Substitutions in a nanobody designed against a Bacillaceae DUF3967 protein

The target is a DUF3967 domain-containing protein from Bacillaceae.

Target sequence: MMNNQISDEYISVSKAEELTGIPNATLKRYVLNHSEFIQFKKQGREYRIKVTELEKLKLIRKLYNEGLKKEAVHERLVAEGIPVTIIVNESEDKSLVFVNEELTELKKMLKMQMEFNQHLLQELHELKQMVNRKEAEMIQELRNSMKQAKDEAMKVLQEAAASKEKRSWFSRLFKR

Starting nanobody (VHH), numbered sequentially along the chain: EVQLVESGGGLVQAGGSLRLSCVASGITVGDFSMAWYRQPPGNERDWVATIFDDKPVYADSVKGRFTVSRDNAKNTLYLQMNSLEPEDTATYYCWDSKFNIWGQGTLVTVSS

Folding the sequences together gives this model.
């Protein structure tokens, strides 16, 4: 079955305007100026923006409203930890089509790499939680061992004190 | 540390309902968007719904059947799934836009 439709996860700029309150032309400008941070697709004359990217567009608007220029907005997006997205424009009937077979394979490999990276991030999160749990267990074991050693030392001191009292009692018996 | 934990999955008959929960912890949740995704067995992860600024947005395949909502005081995202179909069988994942973090997933199986 052939399927050339764009996923409904990508919404029109008009829908994005409705959701964000950011004017259509402004949204297009933000997408173009910060395309490395925003997942979108261009189909003919229309732009479609991945719905999960709307938060980034609000942040970009906030930063421009604060008086930041394009470069400062870029630096701020990096500082917020927003990952750079790899955007491959889909070309339908362009002179670049003869290169497109290699670009299509690269796009497929990048998509698989992105999915693998998301999986690795999940595994790293799980591993970090396991390490934290093991660390807490080790600290508790250390505390228990220290308490046990402390209790044993107190026992030895109590036994030594008892022996000293016995010797003192014998000393008094033999003195006069 | 930021953590998302899904729950509420299970086995349900076609036409039934389930409510999924995603509890966020270790973060101060502001007005950041959150989303549900699902991965059918042997298939790619598909977008299901997003809540953005308290406005829900749905994939066409779930409109009218699923409702996403959020309780910001409890840092919890919900997905009410009604009129479930066998095609809804998948592992459902919660996603947070601020940290780009996924939960572990909760399995939903819809039997015919």
């Amino acid at each position: 079955m052939m399927n050339n439709q764009i996923s409904d996860e990508y919404i029109s700029v008009s829908k994005a305007e409705e959701l964000t309150g950011i004017p259509n032309a402004t949204l297009k400008r933000y997408v173009l100026n910060h395309s490395e941070f925003i997942q979108f697709k261009k189909q003919g004359r229309e732009y479609r923006i991945k719905v999960t990217e709307l938060e980034k567009l609000k942040l970009i608007r906030k930063l421009y409203n604060e008086g930041l220029k394009k470069e400062a907005v870029h630096e701020r997006l990096v500082a917020e930890g927003i990952p750079v997205t790899i955007i491959v424009n889909e070309s339908e009937d362009k002179s670049l089509v003869f290169v497109n077979e290699e670009l299509t394979e690269l796009k497929k490999m990048l998509k698989m790499q992105m999915e693998f990276n998301q999986h690795l991030l999940q595994e790293l999160h799980e591993l970090k939680q396991m390490v934290n749990r093991k660390e807490a267990e080790m600290i508790q074991e250390l505390r228990n061992s220290m308490k046990q050693a402390k209790d044993e030392a107190m026992k030895v001191l109590q036994e030594a004190a008892a022996s000293k009292e016995k010797r003192s009692w014998f000393s008094r018996l033999f003195k006069r | 540390e930021v953590q998302l934990v899904e729950s509420g999955g299970g086995l349900v008959q076609a036409g039934g309902s389930l409510r999924l929960s995603c509890v966020a912890s270790g973060i101060t949740v502001g007005d950041f968007s959150m989303a549900w995704y699902r991965q059918p067995p042997g298939n790619e992860r598909d977008w299901v719904a997003t809540i953005f600024d308290d406005k829900p947005v749905y994939a066409d395949s779930v409109k009218g059947r699923f409702t996403v909502s959020r309780d910001n005081a409890k840092n919890t995202l919900y997905l009410q799934m009604n009129s479930l179909e066998p095609e809804d069988t998948a592992t459902y994942y919660c996603w947070d836009s601020k940290f780009n973090i996924w939960g572990q997933g909760t399995l939903v199986t819809v039997s015919s």

All structures and outcomes here are computed rather than measured, with each effect judged by comparing how a structure prediction model rates the interfaces.

Round 1 makes the binder substitution K55E, reversing a charge in CDR2. The starting design has no reliable placement on the target, so K55 has no known partner. The variant scores below the parent sequence and is dropped. It is also poorly placed, which leaves no contacts to explain the difference.

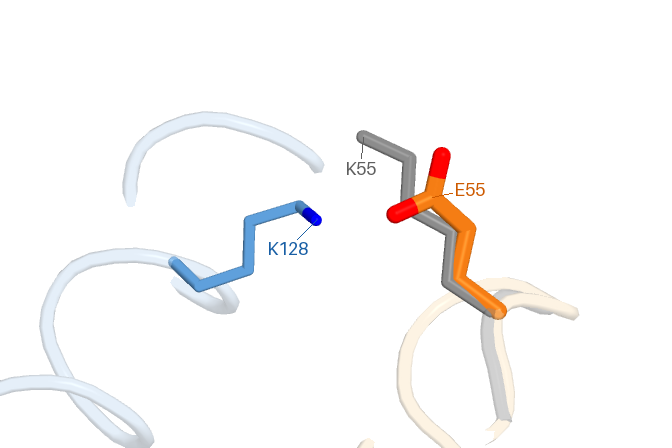
K55E near target K128, with the old binder laid onto the new pose; in close-ups the old side chain is gray, the new one orange and target residues blue. Throughout, dashed lines are the polar contacts of just the one model drawn; the text counts only contacts that most of the models share.

Round 2 tests F52L in CDR2, where the binder's phenylalanine likewise has no assignable contacts. The substitution is predicted to be harmful. Leucine is smaller and not aromatic, but with the pose still uncertain, the loss cannot be traced to a target residue.

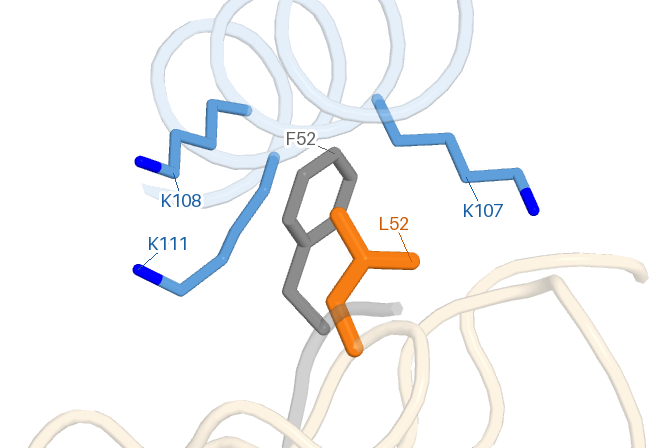
F52L near target K107, K108 and K111, with the old binder laid onto the new pose.

Round 3 combines S33K in CDR1 with W95S in CDR3, neither original residue having an established partner. The pair comes out behind in the prediction. No dependable pose emerges, and the effect of adding a charge cannot be separated from that of removing a large ring.

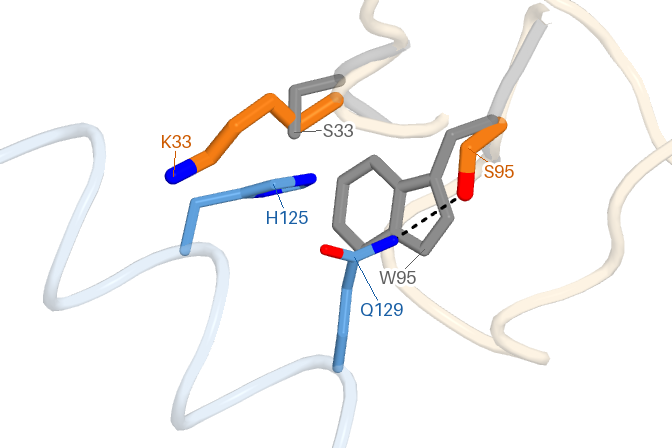
S33K and W95S near target H125 and Q129, with the old binder laid onto the new pose.

Round 4 changes binder S33 alone, still without known contacts, through S33R. By the model, the variant is less likely to bind. Its placement remains unresolved, so any objection to arginine's length or charge is conjecture.

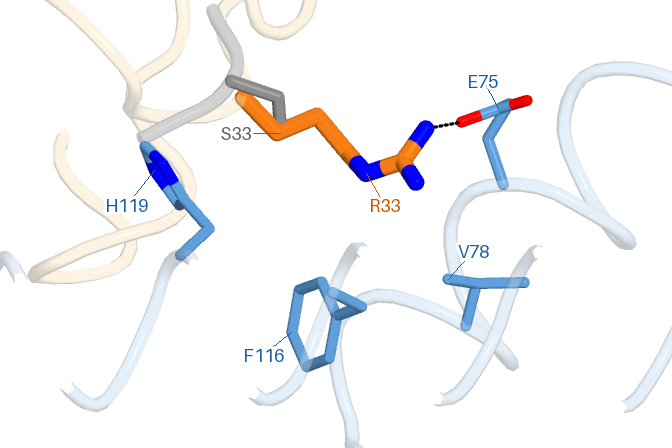
S33R near target E75, V78, F116 and H119, with the old binder laid onto the new pose.

Round 5 introduces A59G in CDR2, at an alanine with no defined target contact. Predicted affinity rises, and the variant becomes the parent sequence. The binder now has a credible pose, in which G59 only grazes target D8. So light a contact does not explain the gain; glycine's greater backbone freedom may instead help the neighboring residues settle against the target.

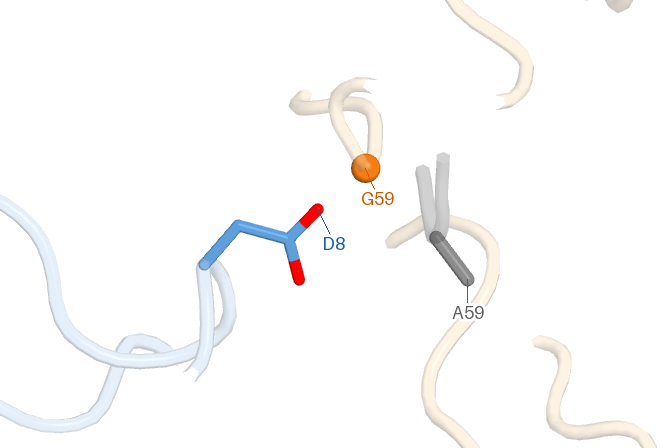
A59G beside target D8.

Round 6 tests S33Y. In the new parent sequence, binder S33 rests against target E55 and hydrogen-bonds to it through the backbone. The variant scores far below the parent sequence, and the model can no longer place it with confidence. A bulky ring probably does not fit where the backbone comes so close to the target, a reading consistent with the earlier losses involving lysine and arginine.

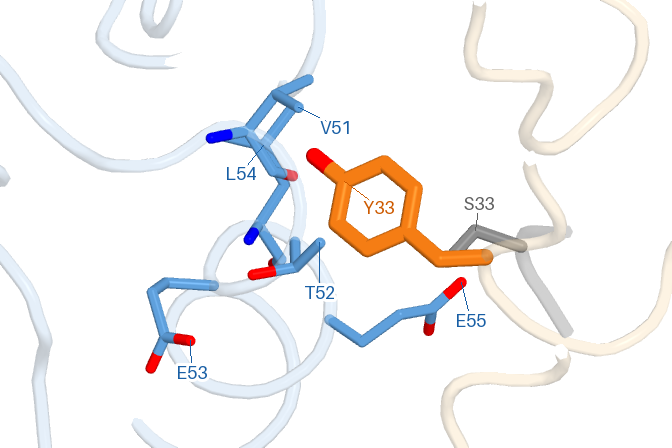
S33Y laid onto the earlier design's pose, with target V51, T52, E53, L54 and E55.

Round 7 makes F52I. The binder's F52 ring lies against target L19, T20, L54, E55 and K58, all in helices. Predicted affinity falls sharply, and the defined pose is lost. Isoleucine is also hydrophobic, but its shorter, branched side chain probably cannot cover the surface that a flat ring spans.

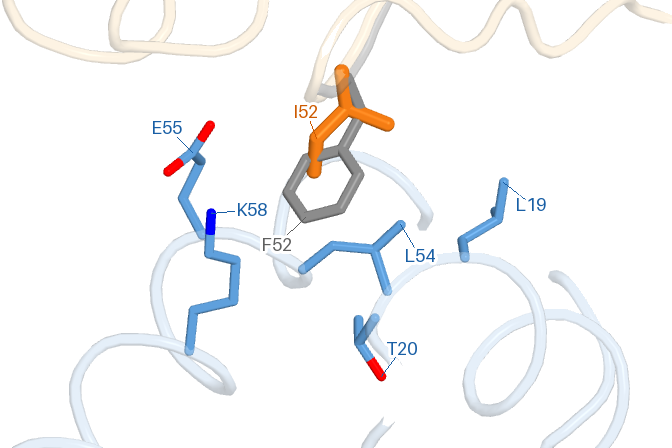
F52I laid onto the earlier design's pose, with target L19, T20, L54, E55 and K58.

Round 8 removes the same side chain from that helical patch altogether, with F52G. This variant comes out far behind in the prediction and has no reliable placement either. Glycine offers nothing to pack against the target's leucines or the nonpolar stems of its E55 and K58, which suggests that the ring anchors the complex.

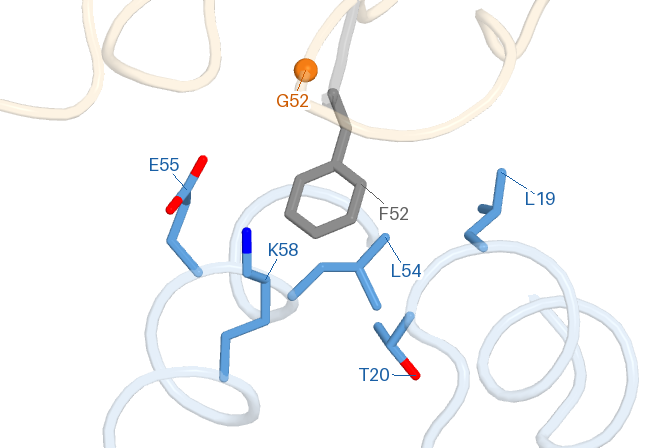
F52G laid onto the earlier design's pose, with target L19, T20, L54, E55 and K58.

Round 9 tests T50L in CDR2, where the binder's threonine packs against target V51. The substitution is predicted to be helpful and joins A59G in the parent sequence. L50 keeps the contact with V51 and also reaches target T52, while binder S33 trades its packing on target E55 for a further hydrogen bond to it. The longer, fully nonpolar side chain probably suits the valine and the threonine's methyl group better.

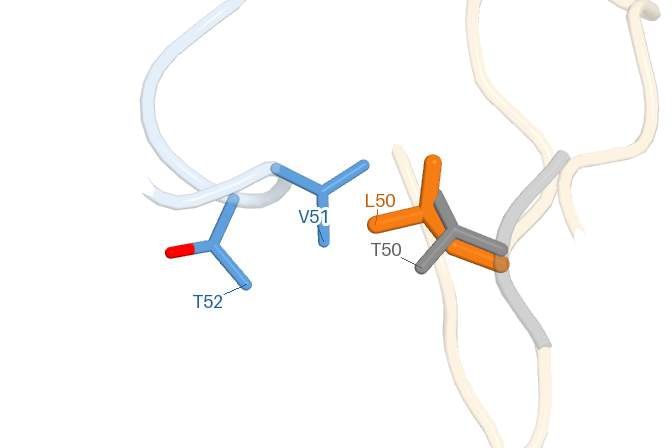
T50L with target V51 and T52.

Round 10 makes F99Y in CDR3, at a binder residue with no persistent target contact. The variant scores about level with the parent sequence and is not kept. Y99 finds no steady partner either, so its added hydroxyl appears to have nothing to act on.

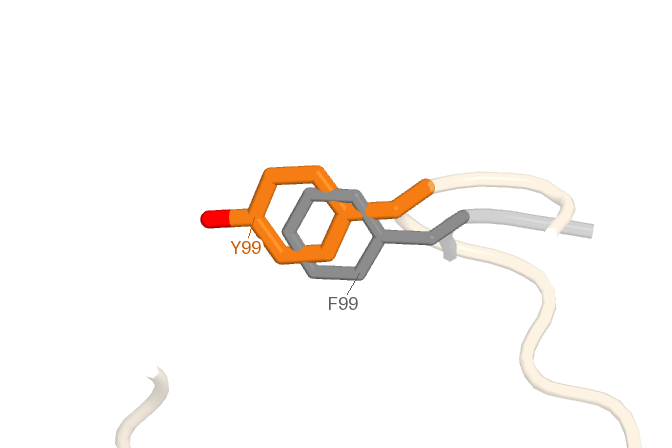
F99Y, with no target residue close enough to be drawn.

Round 11 introduces D53E in CDR2, where the binder's aspartate forms a salt bridge with target K58. By the model, the variant is more likely to bind, and it is carried forward. E53 makes the same salt bridge, so the contacts alone do not account for the gain. The extra methylene may let the carboxylate meet the lysine with less strain.

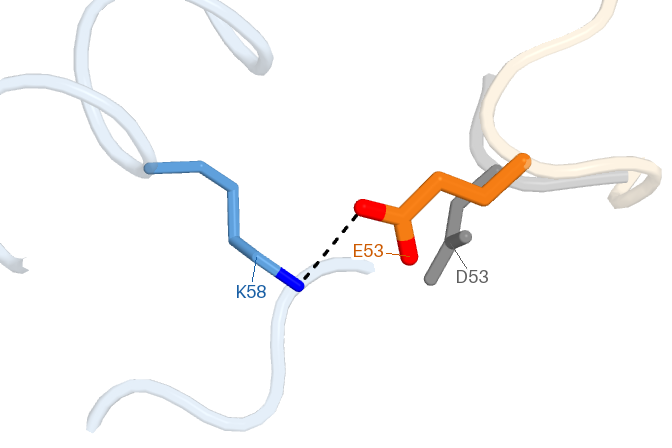
D53E with target K58, the old binder laid onto the new pose.

Round 12 tests F99Q, with binder F99 still making no lasting contact. The substitution is predicted to be harmless but brings no clear benefit, and the parent sequence stays as it is. Q99 also remains unengaged, which probably explains why a polar amide can stand in for the ring in this pose.

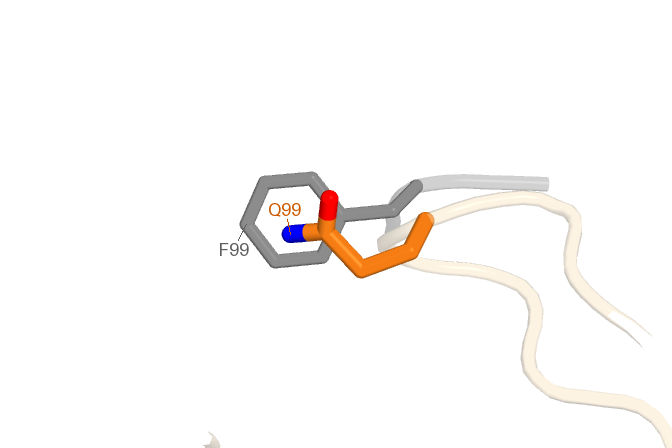
F99Q, with no target residue close enough to be drawn.

Round 13 pairs T28N in CDR1 with W95F in CDR3. Binder T28 has no steady partner, whereas W95 packs against target T52. The pair comes out ahead in the prediction, and both substitutions enter the parent sequence. N28 is also without a steady partner and F95 stays on T52, but the pose shifts. Binder F32 now packs against target E55 and K56, and binder E53 moves close to the like charge of target E55. In exchange, binder S33 loses its extra hydrogen bond to E55, binder K55 no longer packs on target L19, and binder V57 leaves target V51. The smaller ring at position 95 may allow this reseating, but neither substitution is tested alone, so neither can take the credit.

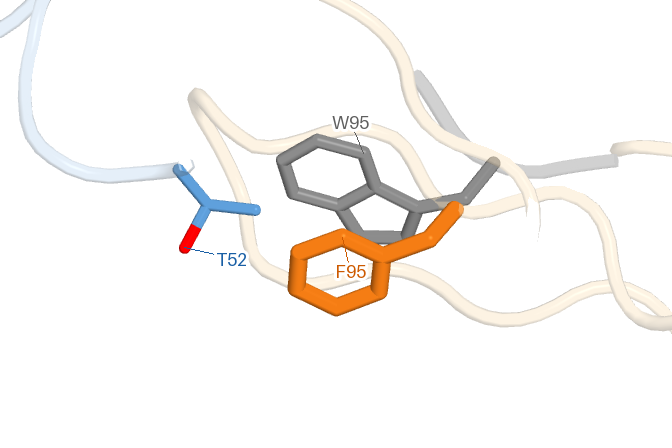
W95F with target T52.

Round 14 repeats F99Y in the shifted pose, where binder F99 now lies against target G81. Predicted affinity is essentially unchanged, and phenylalanine is retained. Y99 rests on the same glycine, so the contact probably depends on the shared ring and gains nothing from the hydroxyl.

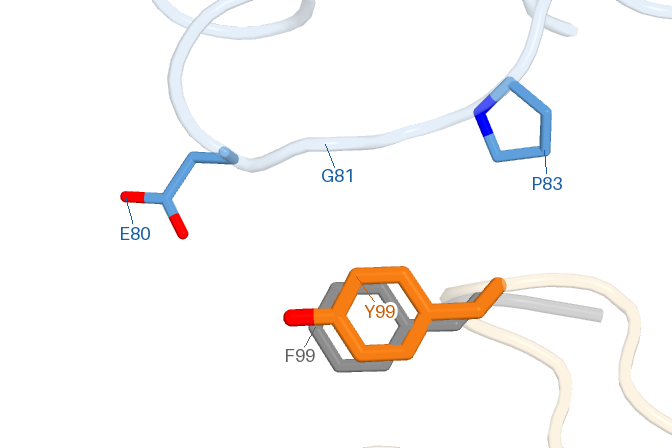
F99Y with target E80, G81 and P83.

Round 15 combines F32L in CDR1 with F52L in CDR2. Binder F32 packs against target E55 and K56, and F52 against target L19, T20, L54, E55 and K58. The variant scores far below the parent sequence and is discarded. It has no dependable pose, plausibly because leucines cannot reproduce the broad contact of the rings around target E55. Earlier results at position 52 suggest that F52L contributes, while the effect of F32L alone is unknown.

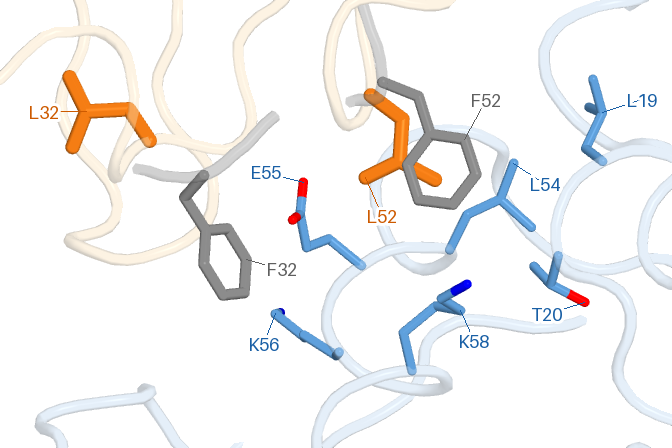
F32L and F52L laid onto the earlier design's pose, with target L19, T20, L54, E55, K56 and K58.

The best design is therefore the one from round 13, carrying T28N, T50L, D53E, A59G and W95F. It scores far above the starting design, and its interface is predicted with confidence.

Final sequence: EVQLVESGGGLVQAGGSLRLSCVASGINVGDFSMAWYRQPPGNERDWVALIFEDKPVYGDSVKGRFTVSRDNAKNTLYLQMNSLEPEDTATYYCFDSKFNIWGQGTLVTVSS

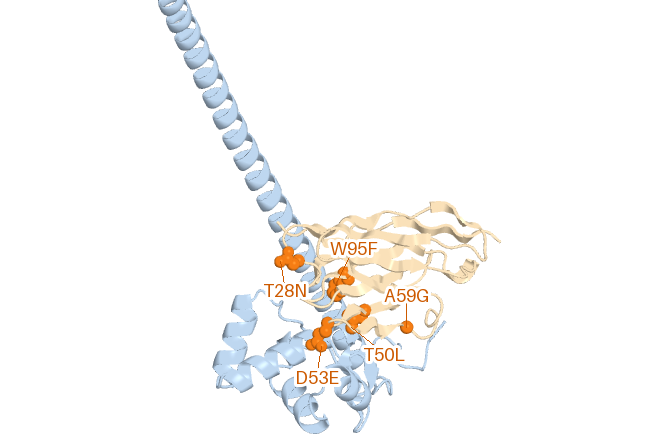
The whole final complex, with the target pale blue, the binder pale orange and the side chains that differ from the start as orange spheres.

The predictions favor a binder that covers the target's helical surface around L19, T20 and V51 to K58 with well-fitted hydrophobic side chains. The strongest case is for phenylalanine at binder position 52, where every replacement tried fares worse. Leucine is preferred to threonine at 50, against target V51 and T52, and glutamate to aspartate at 53, opposite target K58. A small serine suits position 33, whose backbone bonds to target E55, and glycine at 59 accompanies the appearance of a defined pose. Binder F32 and F95 add aromatic packing on the same helix, although their individual contributions are not isolated.

Other modelled contacts surround this core and are largely untested. Binder Y37 hydrogen-bonds to target E9, W47 packs on target D8, E9 and V51, and D60 makes a backbone hydrogen bond to D8 despite their like charges. Binder K55 bonds to the backbone of target L19, K98 forms a salt bridge with target E80, and N100 packs on target P83. Position 99 tolerates the changes tried without gaining from them. The predictions argue against smaller, nonaromatic residues at binder position 52, against long or bulky ones at 33 and, on the weaker evidence of an unplaced design, against reversing the charge at 55.